User: How does an antibody grip a patch of helices and loops where acids and bases sit among aromatic and greasy side chains? The target is a bacterial XRE family transcriptional regulator, or possibly one domain of it.

Target sequence: MITELGKHLRKIRIDHGEILKNMADKLGVTSSFLSAVEIGKRNIPDGWIDNISQWYDLDQSETQALKEEAALAVTSTKINLINAGSKQRNAALIFARNFGDLSDEEAQVILNMFKGRS

Starting antibody Fv: VH: EVQLVESGGGLVQPGGSLRLSCAASGFDDDYKVYHWVRQAPGKGLEWVASIIVASGSTYYADSVKGRFTISADTSKNTAYLQMNSLRAEDTAVYYCARLKYSGGKIIPGFAYWGQGTLVTVSS VL: DIQMTQSPSSLSASVGDRVTITCRASQSIRRLLAWYQQKPGKAPKLLIYSASTLLSGVPSRFSGSRSGTDFTLTISSLQPEDFATYYCQQYLNYPYTFGQGTKVEIK

The predicted pose of the binder on its target:
């Protein structure tokens, strides 16, 4: 199932007369790797949105749309707990267990807690 | 510190063959795309060939298609240019080049160059 | 193939002069153009990418601009070390292509 990010990348390629291989070559990866990112089997690597924006001369609005779509395409993320204290570890586990049940209002509260922290 | 070192240039007769090497060191990224660019004496720059190591994709200038083959050996961090059926107009300094990878970003443009190796095709 | 037509082929200028070199693409390449400086006996050096972005460490007297398919490299106040040949290069599509070069000679 292709993600919204994947649909957008395909549109960029079509608008530039490219096939999957052409974009994969610019990113220095195989076509299989790029396809896996587009269908959500792999998270998009760091820096790719900026590289795509640069290679395809995207404006700020389209670049921001890609960033939002990439965030939504993430199916999982890891929280590194190696240096976490007991409270932080417990909070992370409870959060992960209950994240899928958060309301939009609850998610916005979390976003506000970290505003200004990239 | 990053470095590209070309080798394998020399004098060869028309119709002959030569293999150039580009040894890469000091690169700590996985963006392994090698480019060959040549410059005939007193002339401008001409892109010759490129290889995307991850996929094995290759690209060639029309002037060398069918005669030159670019390849890479990832275990040695080395790219090669096999040059067959050489002609006088292939006489040039051959440079190896790569893009800069910095802070997770690819900087377009050839930021890294070797010092070049001279190929002379003469009877 | 995308052809890059560079002009002039050579110029002479004095230290302190403003120098302008032009490169025209045979079709749209958007901003996907680089400028290189090459001194005799040396490999080329990347100055500018994306038409106007200076590579870190390049003096601010160098600048690049774009108007459609016309690209300009400007040296605002020529210095003795700027004696070199300058090349533009498109990187929109393979085959990548360079302009023919502009030799800048100091009077």
């Amino acid at each position: 199932m292709i993600t919204e990010l994947g649909k957008h990348l395909r549109k960029i390629r079509i608008d530039h007369g490219e096939i999957l291989k052409n974009m994969a070559d610019k990113l220095g990866v195989t076509s299989s790797f790029l396809s896996a990112v587009e269908i959500g089997k792999r998270n998009i690597p760091d820096g790719w949105i900026d590289n795509i924006s640069q290679w395809y001369d995207l404006d700020q609005s389209e670049t921001q749309a890609l960033k939002e779509e990439a965030a939504l395409a993430v199916t999982s993320t890891k929280i590194n707990l190696i240096n976490a204290g007991s409270k932080q570890r417990n909070a992370a586990l409870i959060f992960a267990r209950n994240f899928g049940d958060l309301s939009d209002e609850e998610a916005q509260v979390i976003l506000n807690m970290f505003k200004g922290r990239s | 510190e990053v470095q590209l070192v070309e080798s394998g240039g020399g004098l060869v007769q028309p119709g002959g063959s030569l293999r150039l090497s580009c040894a890469a060191s000091g690169f700590d990224d996985d963006y392994k795309v090698y480019h060959w660019v040549r410059q005939a004496p007193g002339k401008g720059l001409e892109w010759v060939a490129s290889i995307i190591v991850a996929s094995g994709s290759t690209y060639y200038a029309d002037s060398v298609k069918g005669r030159f083959t670019i390849s890479a050996d990832t275990s040695k961090n080395t790219a090669y240019l096999q040059m067959n059926s050489l002609r006088a107009e292939d006489t040039a300094v051959y440079y190896c080049a790569r893009l800069k990878y910095s802070g997770g970003k690819i900087i377009p443009g050839f930021a890294y160059w070797g010092q070049g190796t001279l190929v002379t095709v003469s009877s | 193939d995308i052809q890059m037509t560079q002009s002039p082929s050579s110029l002479s200028a004095s230290v302190g002069d403003r120098v302008t070199i032009t490169c025209r693409a045979s079709q749209s390449i958007r901003r996907l153009l680089a400028w290189y400086q090459q001194k005799p006996g040396k490999a080329p050096k990347l100055l500018i990418y994306s038409a106007s972005t200076l590579l870190s460490g390049v003096p601010s007297r160098f600048s690049g601009s774009r108007s459609g398919t016309d690209f300009t490299l400007t040296i605002s106040s020529l210095q003795p070390e700027d004696f070199a040949t300058y090349y533009c290069q498109q990187y929109l599509n393979y085959p990548y292509t360079f302009g023919q070069g502009t030799k800048v000679e100091i009077k």

Advisor: It has to cover the nonpolar surfaces without leaving polar groups stranded. All structures and binding outcomes here are computed predictions, not measurements. Numbering runs sequentially along each chain, and residues without a VH or VL label belong to the target.

At the start, CDR-H1 and CDR-H2 meet the stretch from Lys21 to Thr30, and CDR-H3 reaches Leu27 and the helix bearing Asn51, Gln54 and Trp55. VL touches His16, Trp55 and Asp57. Each mutant is built on the running best and compared with it.

User: Does VL L32F hurt predicted binding?

Advisor: Yes, badly, so the starting design stays. VL Leu32 in CDR-L1 rests against Trp55, and with phenylalanine the complex cannot be placed reliably. The rigid ring may be too bulky there, though no trustworthy pose shows it.

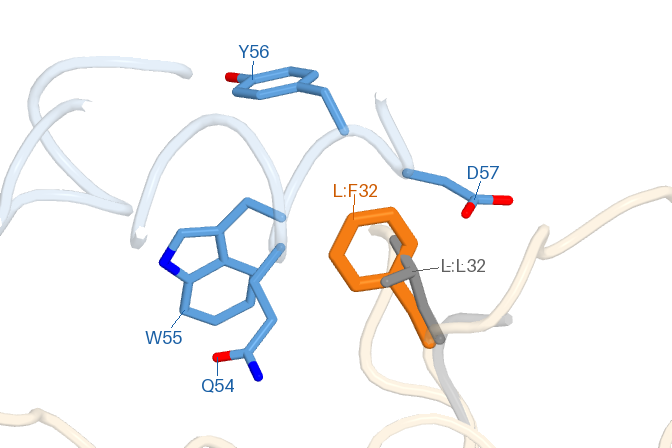
VL L32F laid onto the earlier pose near Gln54, Trp55, Tyr56 and Asp57, with the old side chain gray, the new one orange and target residues blue. Throughout, dashed lines are the polar contacts of just the one model drawn; the text counts only contacts that most of the models share.

User: If VH Y31G were made, would you call the result a stronger or weaker binder?

Advisor: Stronger, by prediction, and it becomes the running best. VH Tyr31 in CDR-H1 hydrogen-bonds to the Lys26 backbone and lies against Leu27 and Gly28, while glycine makes no lasting contact.

Elsewhere, VH Ile106 takes over from VH Leu99 against Trp55, VL Arg30 trades its hydrogen bond to His16 for one to the Trp55 backbone, and framework VL Arg66 forms a salt bridge with Asp57. VH Ser57 lets go of Asp25. Removing the ring may let the antibody settle more favorably.

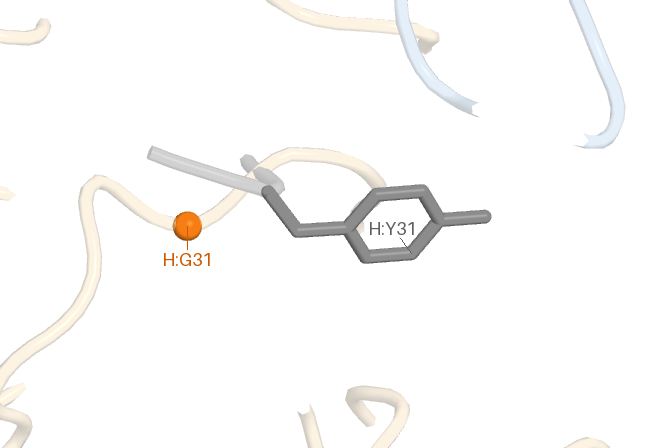
VH Y31G, with the old binder laid onto the new pose and no target residue near enough to draw.

User: VL Y91F+Y96R: keep or toss, binding-wise?

Advisor: Toss; predicted binding is far worse. In CDR-L3, the backbone of VL Tyr91 hydrogen-bonds to Lys26, which VL Tyr96 only grazes. The mutant has no dependable pose. Arginine could repel the lysine, but the lost hydroxyl at VL 91 might also matter.

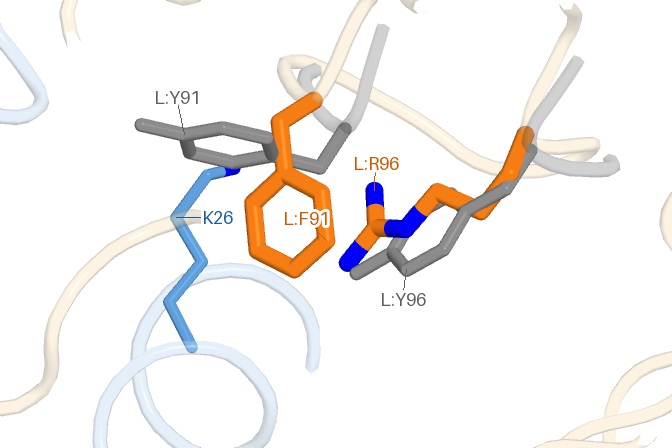
VL Y91F+Y96R shown with Lys26.

User: What would you expect from VH A54G?

Advisor: Expect weaker binding, so the running best stands. The methyl of VH Ala54 in CDR-H2 sits against Val29, whereas glycine merely brushes Thr30. That small nonpolar contact seems worth having, and glycine may also loosen the loop.

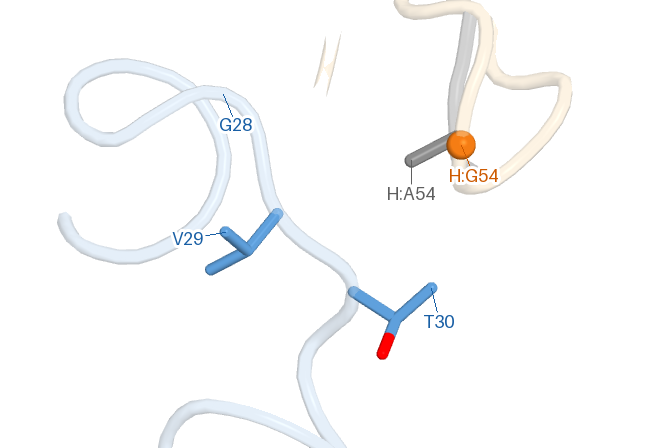
VH A54G beside Gly28, Val29 and Thr30.

User: Does VL L92I hurt?

Advisor: Yes, predicted binding drops, and it is set aside. VL Leu92 in CDR-L3 hydrogen-bonds to Lys26 through its backbone, but isoleucine hardly reaches that residue. Branching next to the main chain may shift the backbone out of position.

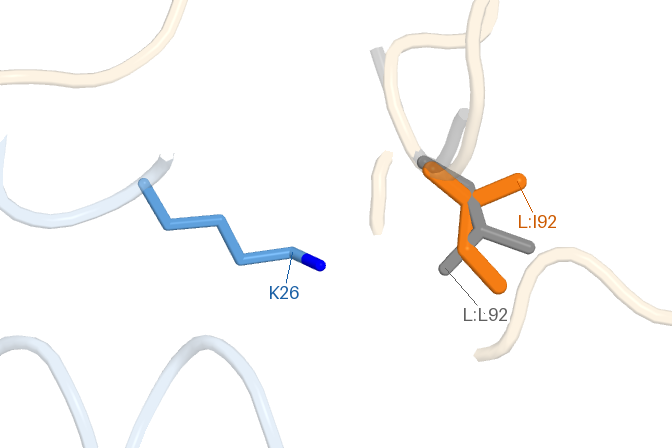
VL L92I next to Lys26.

User: With VH K105Y, is the binder stronger or weaker?

Advisor: Stronger in the prediction, making this the running best. VH Lys105 in CDR-H3 only skims Gly47 and Asn51. Tyrosine lies across Gly47, Asp50 and Asn51 and hydrogen-bonds to Gln54, while its backbone bonds to that of Asp46. A flat ring with a polar tip plausibly suits this surface better than a flexible chain.

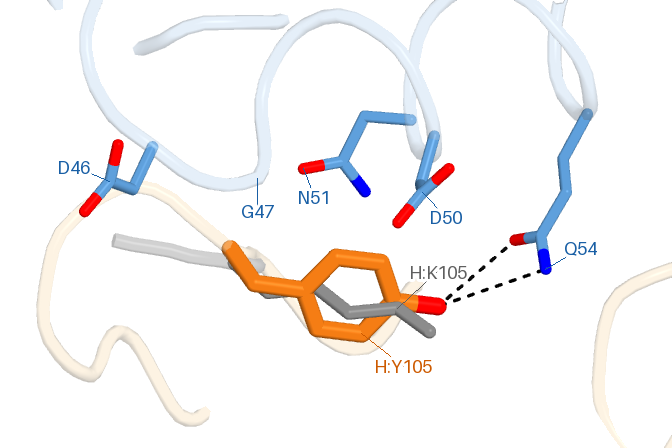
VH K105Y with Asp46, Gly47, Asp50, Asn51 and Gln54.

User: Keep or toss VH Y59L?

Advisor: Toss; modelled binding falls sharply. VH Tyr59 in CDR-H2 hydrogen-bonds to Lys21 and Asp25 and leans on the latter. Leucine has no hydroxyl to offer these charged residues and loses steady contact. Farther off, the salt bridge from VL Arg30 to Glu18 and the bond from VL Tyr91 to Lys26 also go, suggesting that VH Tyr59 helps anchor the whole pose.

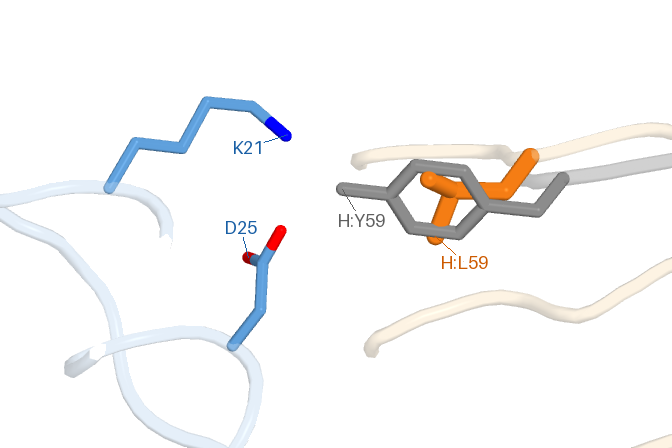
VH Y59L facing Lys21 and Asp25.

User: What would you expect if VH G104W+I106L were applied?

Advisor: Expect much weaker binding, so neither is kept. In CDR-H3, VH Gly104 makes a backbone-to-backbone hydrogen bond with Asp46; tryptophan gives that up and meets Phe33 and Pro45. Leucine at VH 106 preserves the isoleucine's Leu27 contact and backbone bond to Asn51 but leaves Trp55.

The CDR-L3 backbone bonds to Lys26 disappear too. The new bulk may displace the antibody, though neither mutation can be blamed alone.

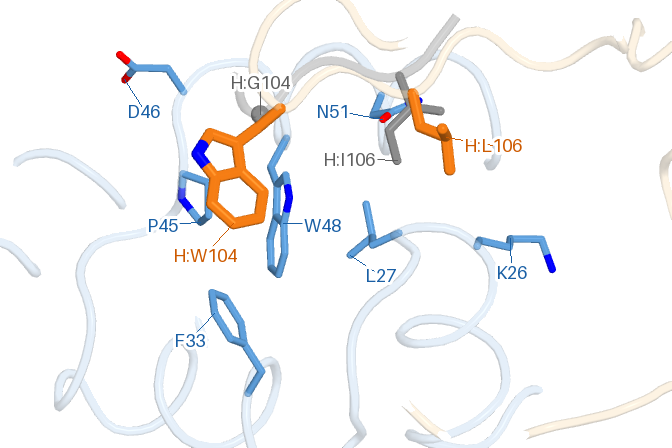
VH G104W+I106L among Lys26, Leu27, Phe33, Pro45, Asp46, Trp48 and Asn51.

User: Does VH K32N hurt binding?

Advisor: Yes, it is predicted to, and the lysine stays. VH Lys32 in CDR-H1 lies against Gly28, which the shorter asparagine scarcely touches. The lysine's length probably helps it cover a spot where the target has no side chain.

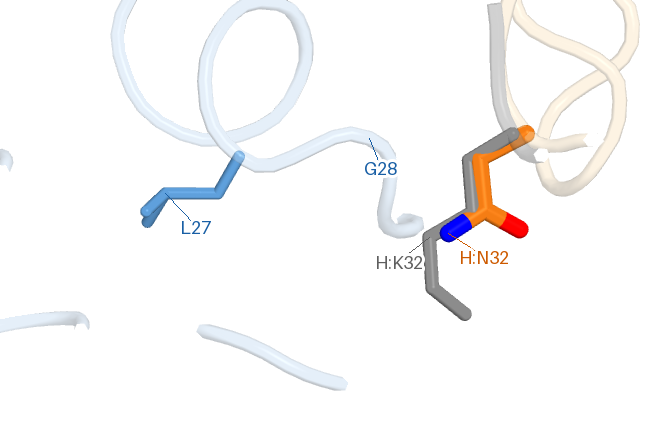
VH K32N near Leu27 and Gly28.

User: Would VL L32I make a stronger or weaker binder?

Advisor: Weaker, as computed, so it is dropped. Both leucine and isoleucine contact Trp55, so that contact does not explain the result. VL Tyr91 does lose its backbone bond to Lys26, which hints that the altered shape nudges CDR-L3.

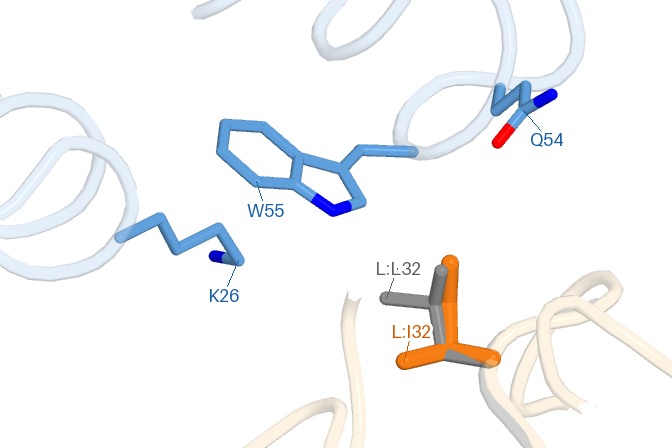
VL L32I with Lys26, Gln54 and Trp55.

User: VL R30Y: keep or toss?

Advisor: Toss; predicted binding worsens greatly. VL Arg30 in CDR-L1 touches His16 and Tyr56, forms a salt bridge with Glu18 and hydrogen-bonds to the Trp55 backbone. Tyrosine rests on His16 and Asp57 with neither polar link.

VH Ser57 regains Asp25 and VL Tyr91 meets Trp55, but contacts from VH Tyr105 to Gly47, VH Ile106 to Trp55 and VL Arg31 to Asp57 vanish. In this design, the arginine may steady its surroundings.

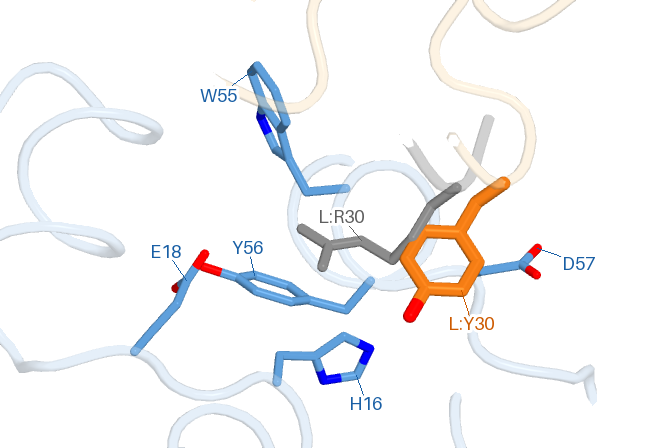
VL R30Y amid His16, Glu18, Trp55, Tyr56 and Asp57.

User: What would you expect from VL L32N+L92D?

Advisor: Expect stronger binding; the pair enters the running best. Asparagine at VL 32 still touches Trp55, as leucine does, and adds a hydrogen bond to its backbone. Aspartate at VL 92 retains the backbone bond to Lys26, and its negative charge may suit that lysine, although no salt bridge appears.

Among other shifts, VH Ser57 bonds to Asp25, VH Tyr105 settles against Gln54 and VH Ile106 moves from Trp55 to Asn51, while VL Tyr91 loses its bond to Lys26. The credit cannot be divided between the mutations.

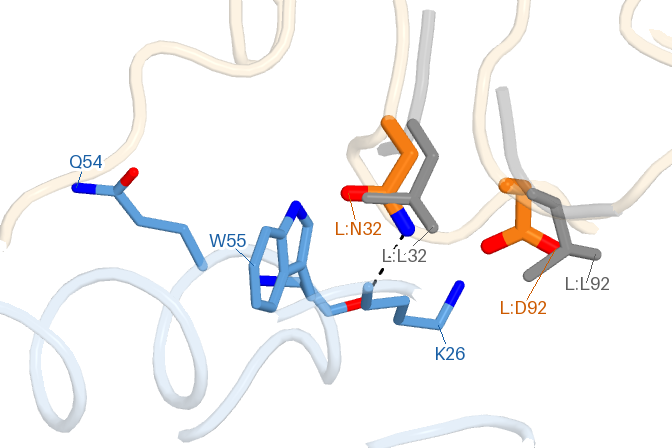
VL L32N+L92D with Lys26, Gln54 and Trp55.

User: Does VL R31W+N32H hurt?

Advisor: Yes, severely in the prediction, and both are discarded. VL Arg31 lies against Gln54 and Asp57; tryptophan keeps only Asp57, adding a hydrogen bond to it. Histidine at VL 32 touches Lys26 and Trp55 but lacks the asparagine's bond to the Trp55 backbone.

VH Tyr105 also loses its hold on Gln54, and VH Ser57 its bond to Asp25. Adjacent rings may crowd CDR-L1, though either mutation could be responsible.

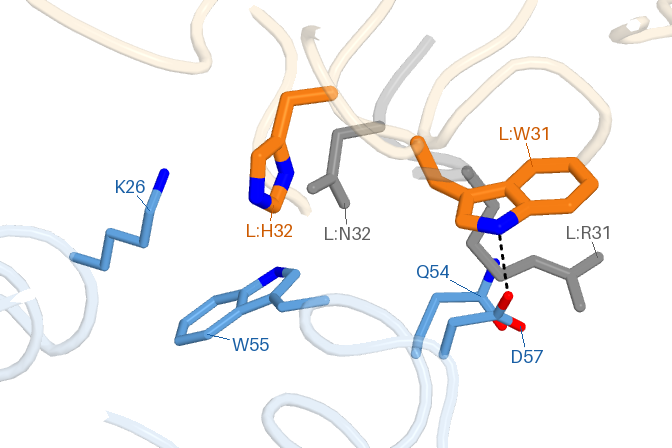
VL R31W+N32H beside Lys26, Gln54, Trp55 and Asp57.

User: If VH Y105S were made, stronger or weaker?

Advisor: Predicted weaker, so tyrosine remains. The ring spans Gly47, Asp50, Asn51 and Gln54, while serine makes only glancing contact with Asp46, Gly47 and Asn51 and loses the Gln54 hydrogen bond. VL Arg31 finds the backbones of Ser53 and Gln54, apparently without compensating. A hydroxyl seems insufficient without the ring's area and reach.

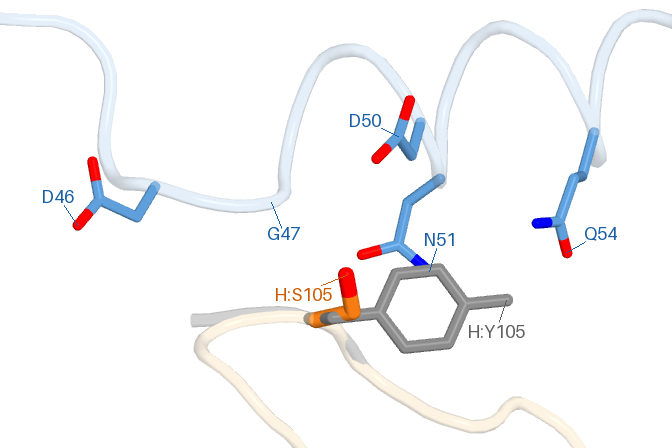
VH Y105S with Asp46, Gly47, Asp50, Asn51 and Gln54.

User: Keep or toss VH Y105S+VL R30Y?

Advisor: Toss; computed binding is far worse. Serine again gives up the ring's broad contact and its bond to Gln54. Tyrosine at VL 30 touches His16 and Asp57 but lacks the arginine's polar links to His16, Glu18 and the Trp55 backbone. The drop exceeds that for VH Y105S alone, so weakening both regions may compound the cost.

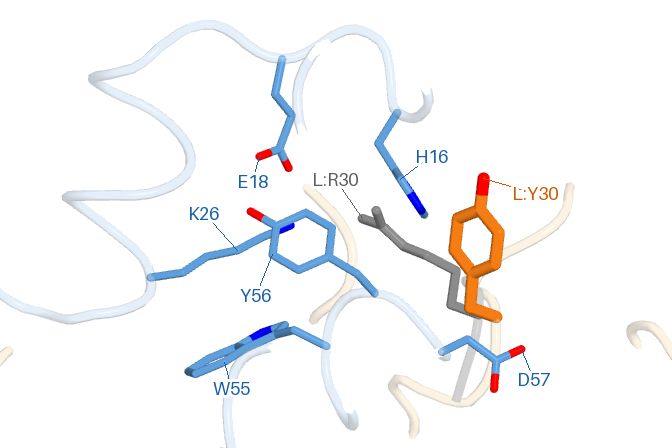
VL R30Y with His16, Glu18, Lys26, Trp55, Tyr56 and Asp57.

User: What would you expect from VL R30Y alone on the present running best?

Advisor: Expect roughly unchanged binding, so the running best stays. Tyrosine again trades the arginine's polar links for contact with His16 and Asp57, and it removes a positive charge close to Lys26. This time the rest of the interface holds.

The same mutation is costly before VL Asn32 and VL Asp92 arrive, so that pair may make the arginine less necessary, perhaps because VL Asn32 also bonds to the Trp55 backbone.

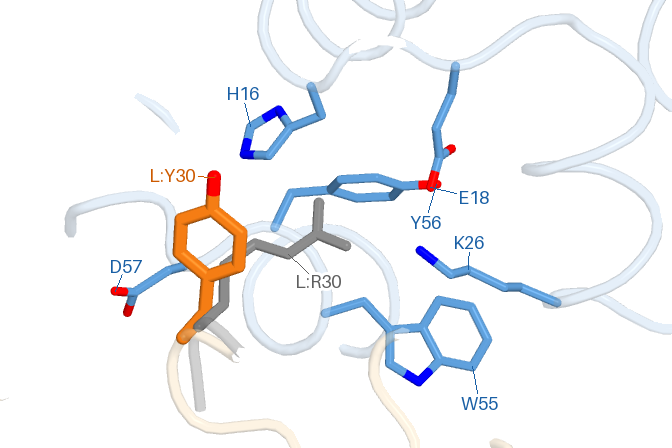
VL R30Y surrounded by His16, Glu18, Lys26, Trp55, Tyr56 and Asp57.

User: Does VH Y105K+VL S50A hurt binding?

Advisor: Yes, predicted binding weakens, and neither is carried forward. Lysine only skims Asp46, Gly47, Asp50 and Asn51, losing the tyrosine's close fit and its bond to Gln54. VL Ser50 in CDR-L2 also hydrogen-bonds to Gln54, which alanine cannot do with its side chain. The earlier comparison at VH 105 suggests that lysine accounts for some of the loss; the alanine's share is unknown.

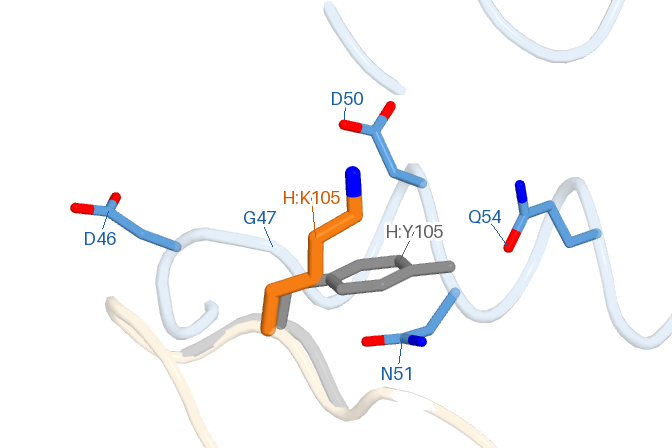
VH Y105K near Asp46, Gly47, Asp50, Asn51 and Gln54.

User: Which design is best overall, and what does this target want?

Advisor: The best carries VH Y31G+K105Y and VL L32N+L92D. It is predicted to bind far better than the start, with a confidently modelled interface.

Final sequence: VH: EVQLVESGGGLVQPGGSLRLSCAASGFDDDGKVYHWVRQAPGKGLEWVASIIVASGSTYYADSVKGRFTISADTSKNTAYLQMNSLRAEDTAVYYCARLKYSGGYIIPGFAYWGQGTLVTVSS VL: DIQMTQSPSSLSASVGDRVTITCRASQSIRRNLAWYQQKPGKAPKLLIYSASTLLSGVPSRFSGSRSGTDFTLTISSLQPEDFATYYCQQYDNYPYTFGQGTKVEIK

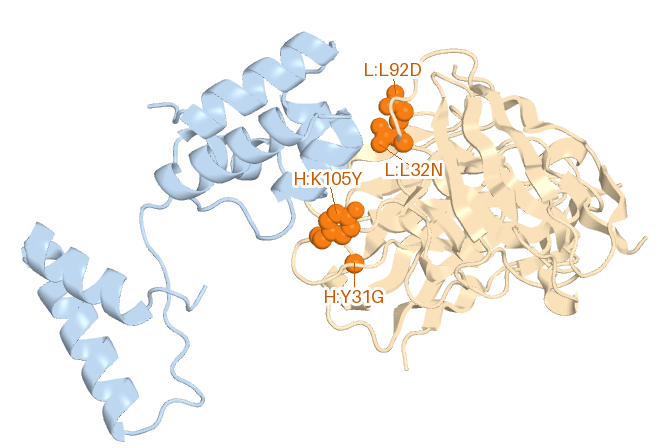
The final complex, with the target pale blue, the binder pale orange and side chains that differ from the start as orange spheres.

The predictions favor tyrosines that combine surface contact with hydrogen bonding: VH Tyr59 at Lys21 and Asp25, and VH Tyr105 from Gly47 to Gln54. They also favor the methyl of VH Ala54 against Val29, the long VH Lys32, and glycine over tyrosine at VH 31. VH Ile106 contributes nonpolar contact with Leu27 and a backbone bond to Asn51.

In VL, they favor the compact, polar pair of VL Asn32 at Trp55 and VL Asp92 at Lys26. VL Arg30 and VL Arg66 supply positive charge to Glu18 and Asp57, although tyrosine is tolerated at VL 30 when that pair and VH Tyr105 are present.

They argue against leucine at VH 59, serine or lysine at VH 105, isoleucine at VL 32 or VL 92, and phenylalanine at VL 32. Tryptophan at VH 104 or VL 31, histidine at VL 32 and arginine at VL 96 also look risky, though each appears only alongside another mutation.